# A nanobody against a Xanthomonas DUF4288 protein

Picture a tryptophan on a beta strand, its broad indole ring offered to whatever comes near. That is the landmark of our site, on a DUF4288 domain-containing protein from an unclassified Xanthomonas. Our binder is a nanobody, and we follow it one mutation at a time. The structures are computed, and each verdict reflects how good a predicted interface looks, with no affinity ever measured.

Here is the target, possibly one domain of the full protein: MPAYLYTVWFRDNAVDQCEQDHEWPACIEIVAPHAELAAAWGTALASDYARRHVGLTRLGQSIEALAAGPSGKLPLVQYGAPATDAEIGW

And here is the starting nanobody: EVQLVESGGGLVQPGGSLRLSCAASDYIFSYLVMGWYRQAPGKGREFVAAIVSGGATIYADSVKGRFTISRDNSKNTVYLQMNSLRAEDTAVYYCAARPAGRGGSSYWGQGTQVTVSS

Residues are numbered sequentially along each chain, without any antibody numbering scheme.

The landmark is the target's Trp9, covered by the nanobody's Val33, Tyr37, Phe47, Ala50 and Ile58. To one side, CDR2 lies along the target strand carrying Glu64. To the other, CDR3 follows the target from the loop at Gln20 and Asp21 to the strand at Cys27. Each step changes the current lead, our best design so far, and is judged against it.

## CDR2 at the target's Glu64

We begin with G54Q. The nanobody's Gly54 hydrogen-bonds through its backbone to the target's Glu64. The mutation is predicted to be damaging. Glutamine keeps that bond and adds side-chain contact with Glu64, so the contacts do not explain the setback. Perhaps this turn prefers the backbone angles that glycine adopts easily.

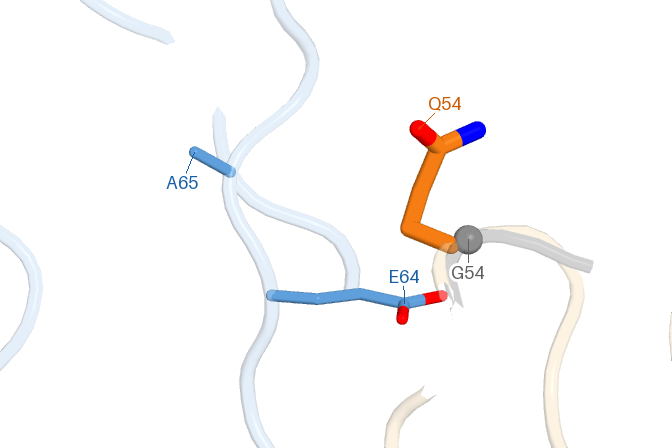
G54Q beside the target's Glu64 and Ala65, with the old side chain in gray, the new one in orange and target residues in blue. Throughout, dashed lines are the polar contacts of just the one model drawn; the text follows the consensus of the predictions, so the two can differ.

## CDR3 from the target's Gln20 to Cys27

Now take R102V. The nanobody's Arg102 rests against the target's Asp21 and Trp24, and hydrogen-bonds to Tyr49 and the backbone of Trp90. The change is predicted to be severely damaging, leaving no reliable placement for the nanobody. Valine presumably lacks both the reach and the hydrogen-bond donors to connect these separate parts of the target.

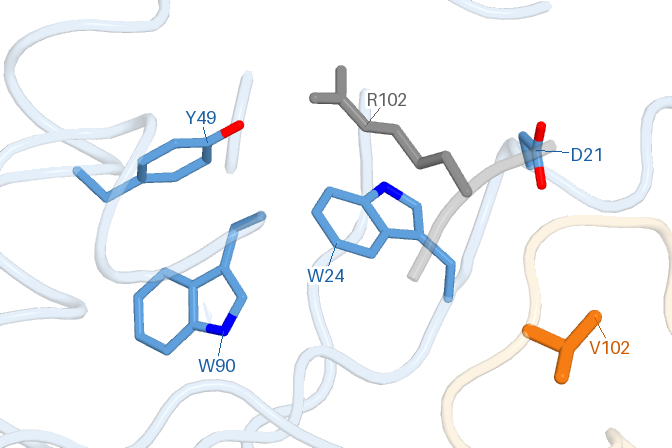
R102V laid onto the earlier design's pose, with the target's Asp21, Trp24, Tyr49 and Trp90.

Next door, G103D replaces a glycine whose backbone bonds to the target's Asp21. Here the prediction is heavily damaging, and the binding mode becomes uncertain. A carboxylate beside Asp21 could be repelled, and the loop may also miss glycine's flexibility.

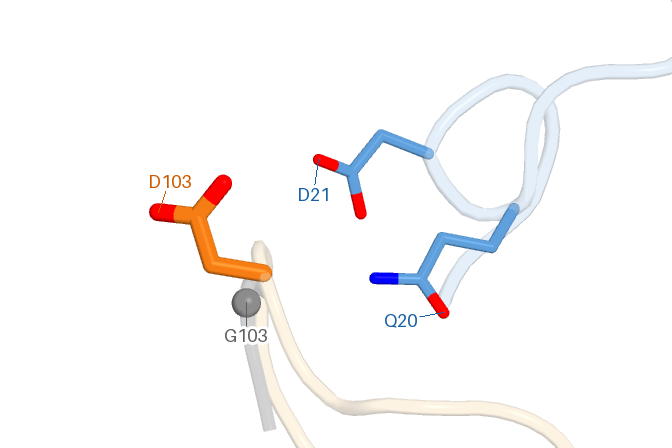
G103D with the target's Gln20 and Asp21.

With G101N, we change a glycine that makes a backbone-to-backbone hydrogen bond with the target's Pro25. This is predicted to be advantageous and gives us a new lead. Asparagine preserves that bond, leans on the target's Cys27 and hydrogen-bonds to its backbone. Elsewhere, the nanobody's Ser106 gains a backbone bond to the target's Gln20, while Arg98 loses its salt bridge to Asp21 and Gly103 its bond to the same residue. The likely benefit is a short amide fastening CDR3 to a second point on the strand.

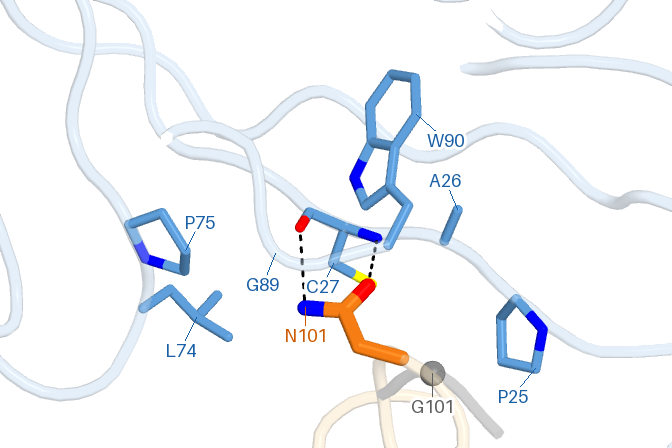
G101N with target residues including Pro25, Cys27, Leu74 and Trp90.

On that background comes R102P. In the current lead, Arg102 touches the target's Asp21 and Trp24 and bonds to the Trp90 backbone. Proline is predicted to be highly damaging, and no convincing complex emerges. It removes the long, charged side chain and constrains the loop's backbone, either of which could be responsible.

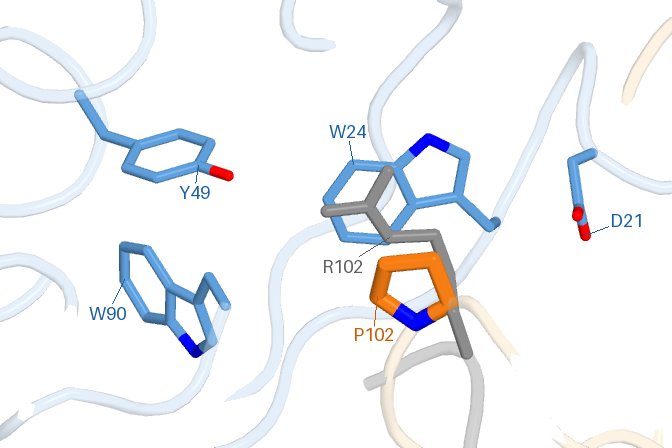
R102P with the target's Asp21, Trp24, Tyr49 and Trp90.

N101A trims the asparagine that holds the target's Pro25 and Cys27. The prediction calls this damaging. Alanine contacts the target's Trp90 instead, and the interface rearranges. The nanobody's Ala100 bonds to the Cys27 backbone and Tyr37 to the Glu23 backbone, while Arg102 trades its Trp90 bond for a salt bridge with the target's Asp12. Ser106 also loses its backbone bond to Gln20. Apparently the replacements are worth less than the arrangement asparagine supports.

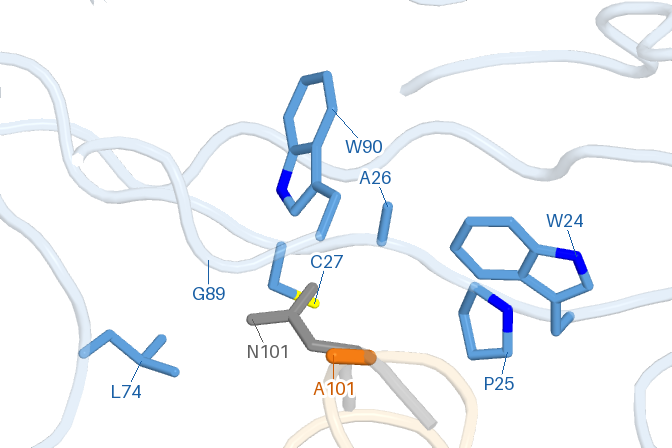
N101A with the target's Trp24 through Cys27, Leu74, Gly89 and Trp90.

Further along, S106V alters a serine that lies against the target's Gln20 and hydrogen-bonds to it through both backbone and side chain. This mutation is predicted to be damaging. Valine still touches Gln20 but makes neither bond. The nanobody's Arg98 and Gly103 recover their links to the target's Asp21, but Gly55 loses its bond to Glu64 and Asn101 fits less closely against Cys27. A small polar residue seems the better partner for the glutamine.

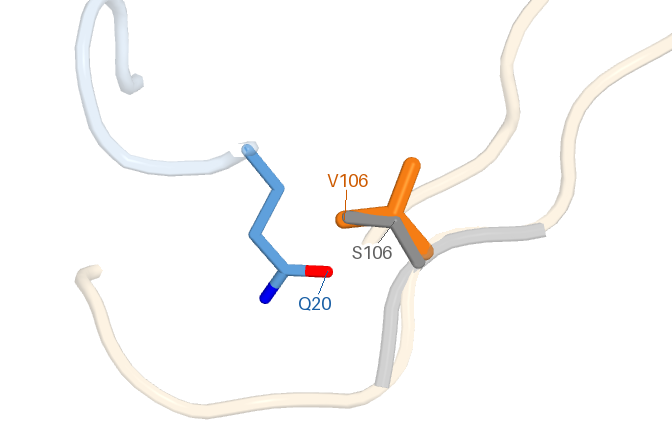
S106V with the target's Gln20.

R98E reverses a charge. The nanobody's Arg98 contacts the target's Trp9 and Pro25 and donates hydrogen bonds to the backbones of Gln20 and Glu23. The reversal is predicted to be advantageous, so Glu98 joins Asn101 in the lead. Glutamate retains the Trp9 and Pro25 contacts but gives up those bonds, and Ser106 loses its side-chain bond to Gln20. The contacts do not account for the gain, which is surprising so near the target's acidic Asp21 and Glu23.

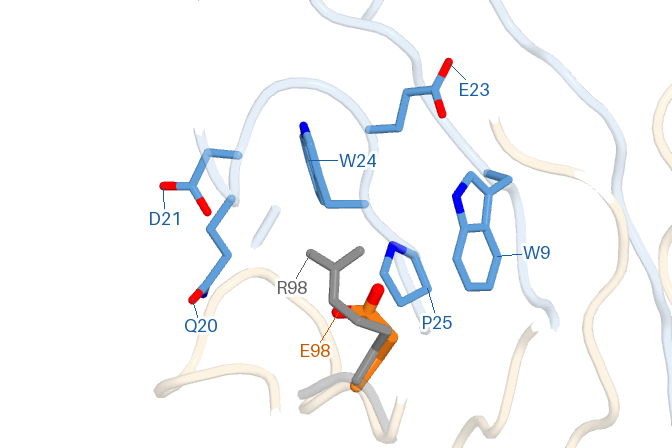
R98E with the target's Trp9, Gln20, Asp21, Glu23, Trp24 and Pro25.

Consider G104I, at a glycine whose backbone bonds to the target's Gln20. Isoleucine is predicted to be very damaging, with no dependable docking arrangement. A bulky, beta-branched residue may keep this part of CDR3 from bending as it needs to.

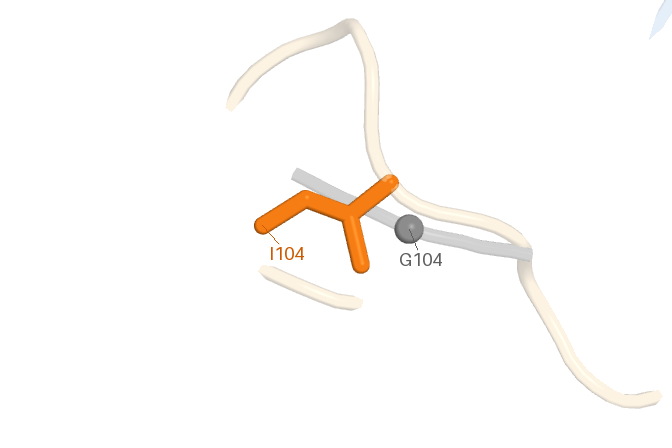
G104I, with no target residue close enough to be drawn.

## CDR2 along the strand

Back in CDR2, S53Y enlarges a serine that only grazes the target's Leu5 and Glu64. The result is a strongly damaging prediction. Tyrosine merely brushes Glu64, while the nanobody's Ile58 gains contact with the target's Trp9 and Phe47 loses its backbone bond to Glu23. These modest shifts hardly explain so large a drop, though the ring might disturb the loop's shape.

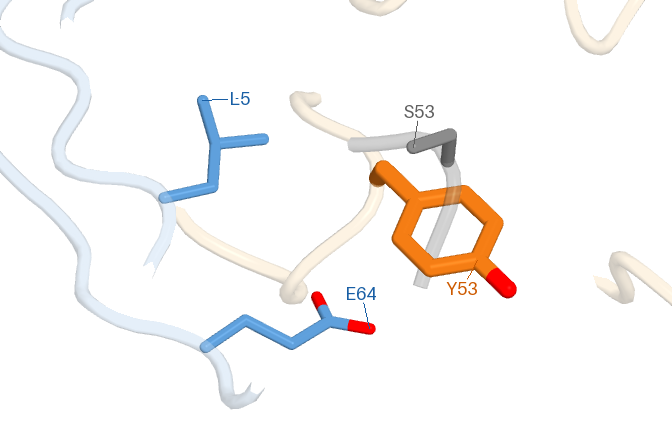
S53Y with the target's Leu5 and Glu64.

A56I changes an alanine that nestles against the target's Glu64 and bonds to it through the backbone. It is predicted to be severely damaging, and the complex can no longer be modelled with confidence. The backbone probably has to approach Glu64 too closely to leave room for isoleucine.

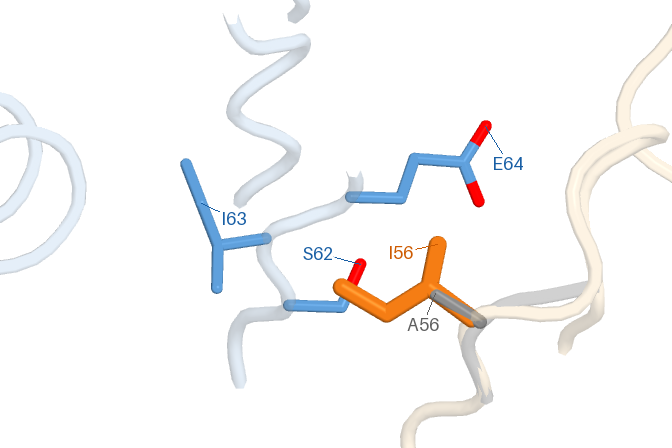
A56I laid onto the earlier design's pose, with the target's Ser62, Ile63 and Glu64.

## The middle of CDR3

N101L puts leucine in place of the asparagine bonded to the target's Pro25 and Cys27. The swap is predicted to be highly damaging and yields no trustworthy pose. Leucine is roughly similar in shape, but its side chain cannot hydrogen-bond, which suggests that filling the space is not enough.

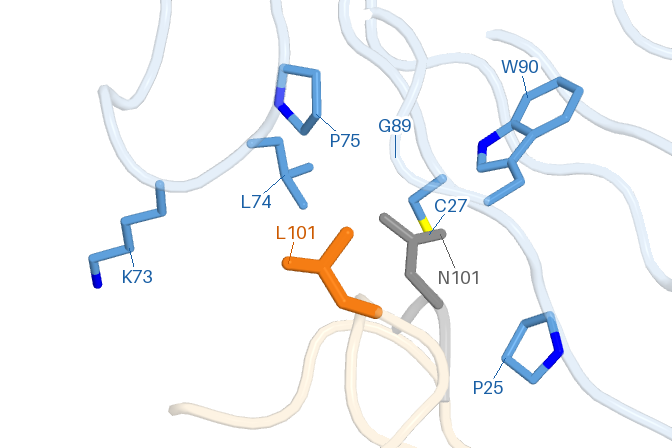
N101L with target residues including Pro25, Cys27, Leu74 and Trp90.

R102P comes up again, now with Glu98 present. In this lead, Arg102 bonds to the target's Tyr49 as well as the Trp90 backbone, and still touches Asp21 and Trp24. Once more, proline is predicted to be severely damaging, and the placement is unreliable. The need for arginine appears to persist with either charge at nanobody position 98.

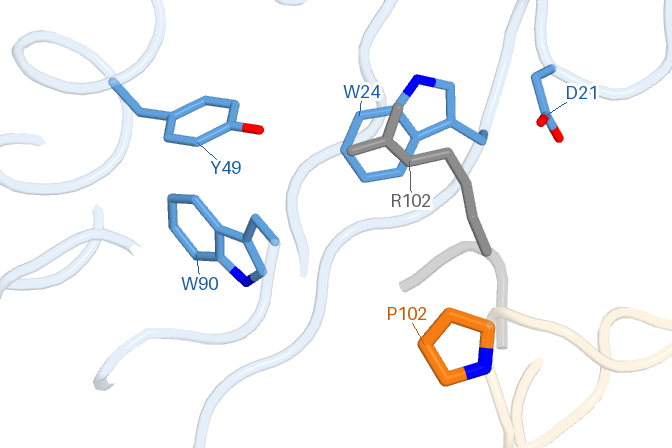
R102P laid onto the earlier design's pose, with the target's Asp21, Trp24, Tyr49 and Trp90.

N101G restores the original glycine where asparagine grips the target's Pro25 and Cys27. This reversion is predicted to be heavily damaging, with no settled binding mode. Yet glycine did support a pose at the start, alongside Arg98. With that arginine's hydrogen bonds gone, CDR3 may depend more on the asparagine.

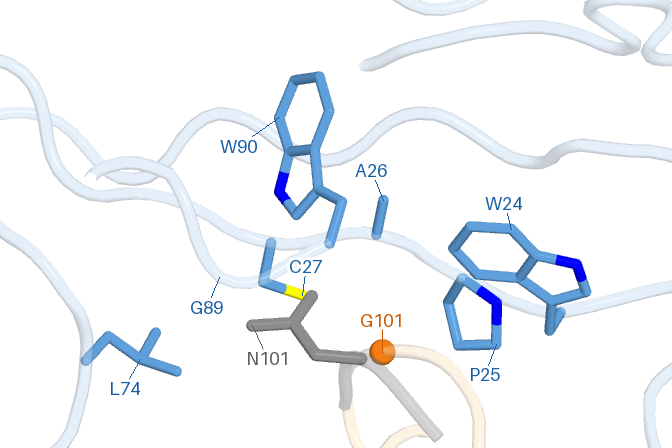
N101G with the target's Trp24 through Cys27, Leu74, Gly89 and Trp90.

## The strands beside the target's Trp9

I58S shrinks an isoleucine that lies across the target's Thr7, Gly60, Gln61 and Ser62. The mutation is predicted to be advantageous and is carried forward with Glu98 and Asn101. Serine touches the target's Trp9 and hydrogen-bonds to the backbone of Gln61.

The framework contacts change too. The nanobody's Gln39 bonds to the target's Gln17, and the backbone of Arg45 to Arg11 and Gln17. Meanwhile, Tyr37 and Glu98 leave the target's Trp9, and Phe47 loses its bond to Glu23. A smaller, polar side chain may let the nanobody settle at a slightly different angle and engage more of its framework.

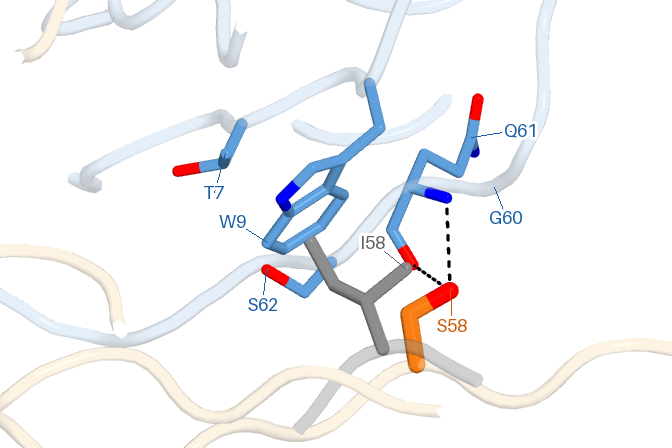
I58S with the target's Thr7, Trp9, Gly60, Gln61 and Ser62.

## CDR3 around the target's Trp24 and Pro25

N101F brings an aromatic ring to the position where asparagine bonds to the target's Pro25 and Cys27. It is predicted to be very damaging, and no credible complex forms in the model. Like glycine, alanine and leucine, phenylalanine has no side-chain group to bond with the Cys27 backbone, and its bulk may add to the problem.

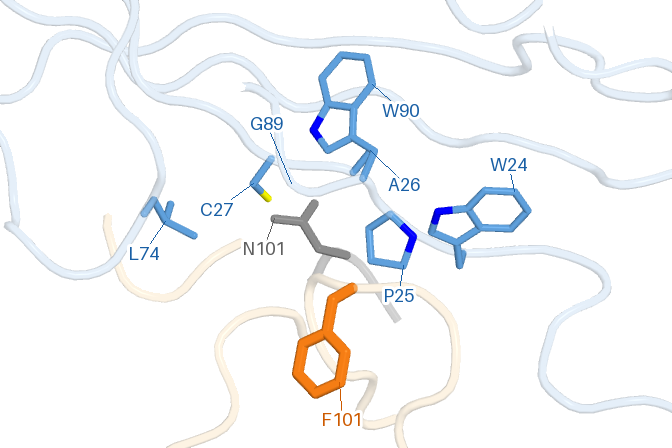
N101F with the target's Trp24 through Cys27, Leu74, Gly89 and Trp90.

E98R returns arginine to a position where glutamate now contacts only the target's Pro25. The prediction is strongly damaging, with no reliable pose. Earlier leads accommodated arginine, so context seems to matter: the arrangement that comes with Ser58 may no longer suit it.

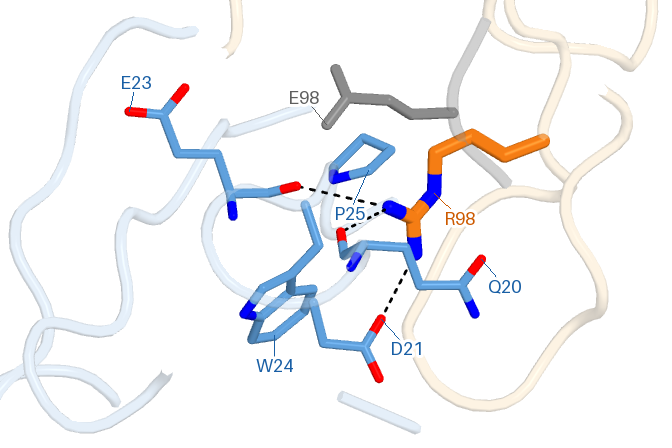
E98R with the target's Gln20, Asp21, Glu23, Trp24 and Pro25.

R102G strips away the side chain that spans the target's Asp21, Trp24, Tyr49 and Trp90. This is predicted to be severely damaging, and again the nanobody cannot be placed with confidence. Flexible glycine, rigid proline and branched valine all fare badly here, which points to the loss of arginine's own contacts as the shared cause.

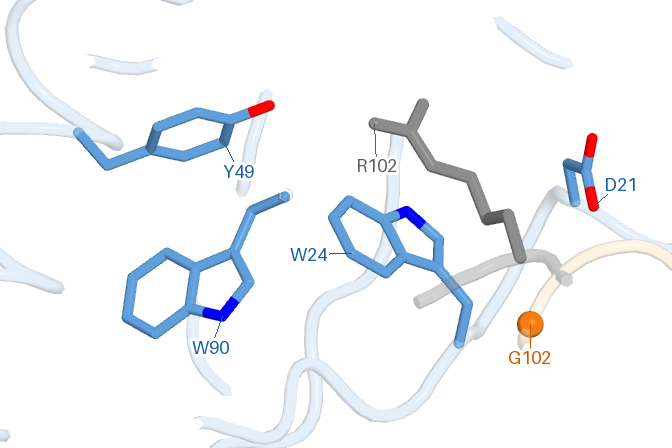
R102G laid onto the earlier design's pose, with the target's Asp21, Trp24, Tyr49 and Trp90.

## The whole interface

The best design overall is I58S/R98E/G101N. Its modelled interface is confident and is predicted to be far better than the one we started with.

Here is its sequence: EVQLVESGGGLVQPGGSLRLSCAASDYIFSYLVMGWYRQAPGKGREFVAAIVSGGATSYADSVKGRFTISRDNSKNTVYLQMNSLRAEDTAVYYCAAEPANRGGSSYWGQGTQVTVSS

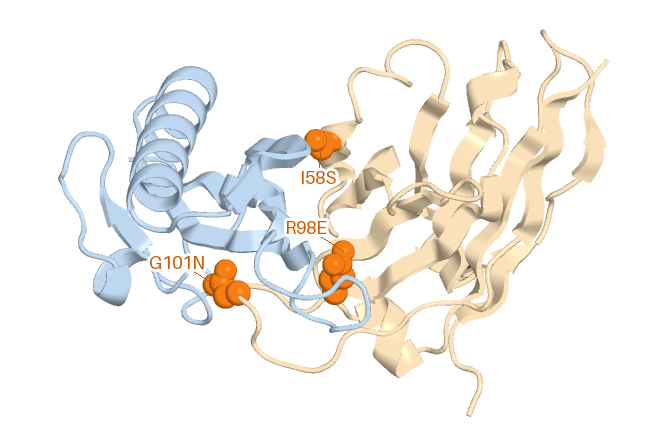
The final complex, with the target in pale blue, the nanobody in pale orange and the side chains that differ from the start as orange spheres.

So what does this target want? The predictions favor a CDR3 held at two neighboring positions: a long, hydrogen-bonding arginine at 102, reaching the target's Trp24, Tyr49 and Trp90, and a short amide, asparagine, at 101 for the Cys27 backbone. They also favor glutamate over arginine at nanobody position 98, at least alongside Asn101, and a small polar serine at 58 for the target's Gln61 backbone and at 106 for its Gln20.

The target's Trp9 stays covered by the nanobody's Val33, Phe47, Ala50, Val52 and Ser58, while framework residues Gln39 and Arg45 meet the target's Gln17. Of these positions only 58 is varied here, so the others' roles rest on the modelled contacts alone.

Finally, the predictions favor keeping the loops compact, with Ser53, Gly54 and Ala56 in CDR2 and Gly103 and Gly104 in CDR3. They argue against extra bulk at those positions, an acid at 103, nonpolar replacements at 101 or 106, and giving up the arginine at 102.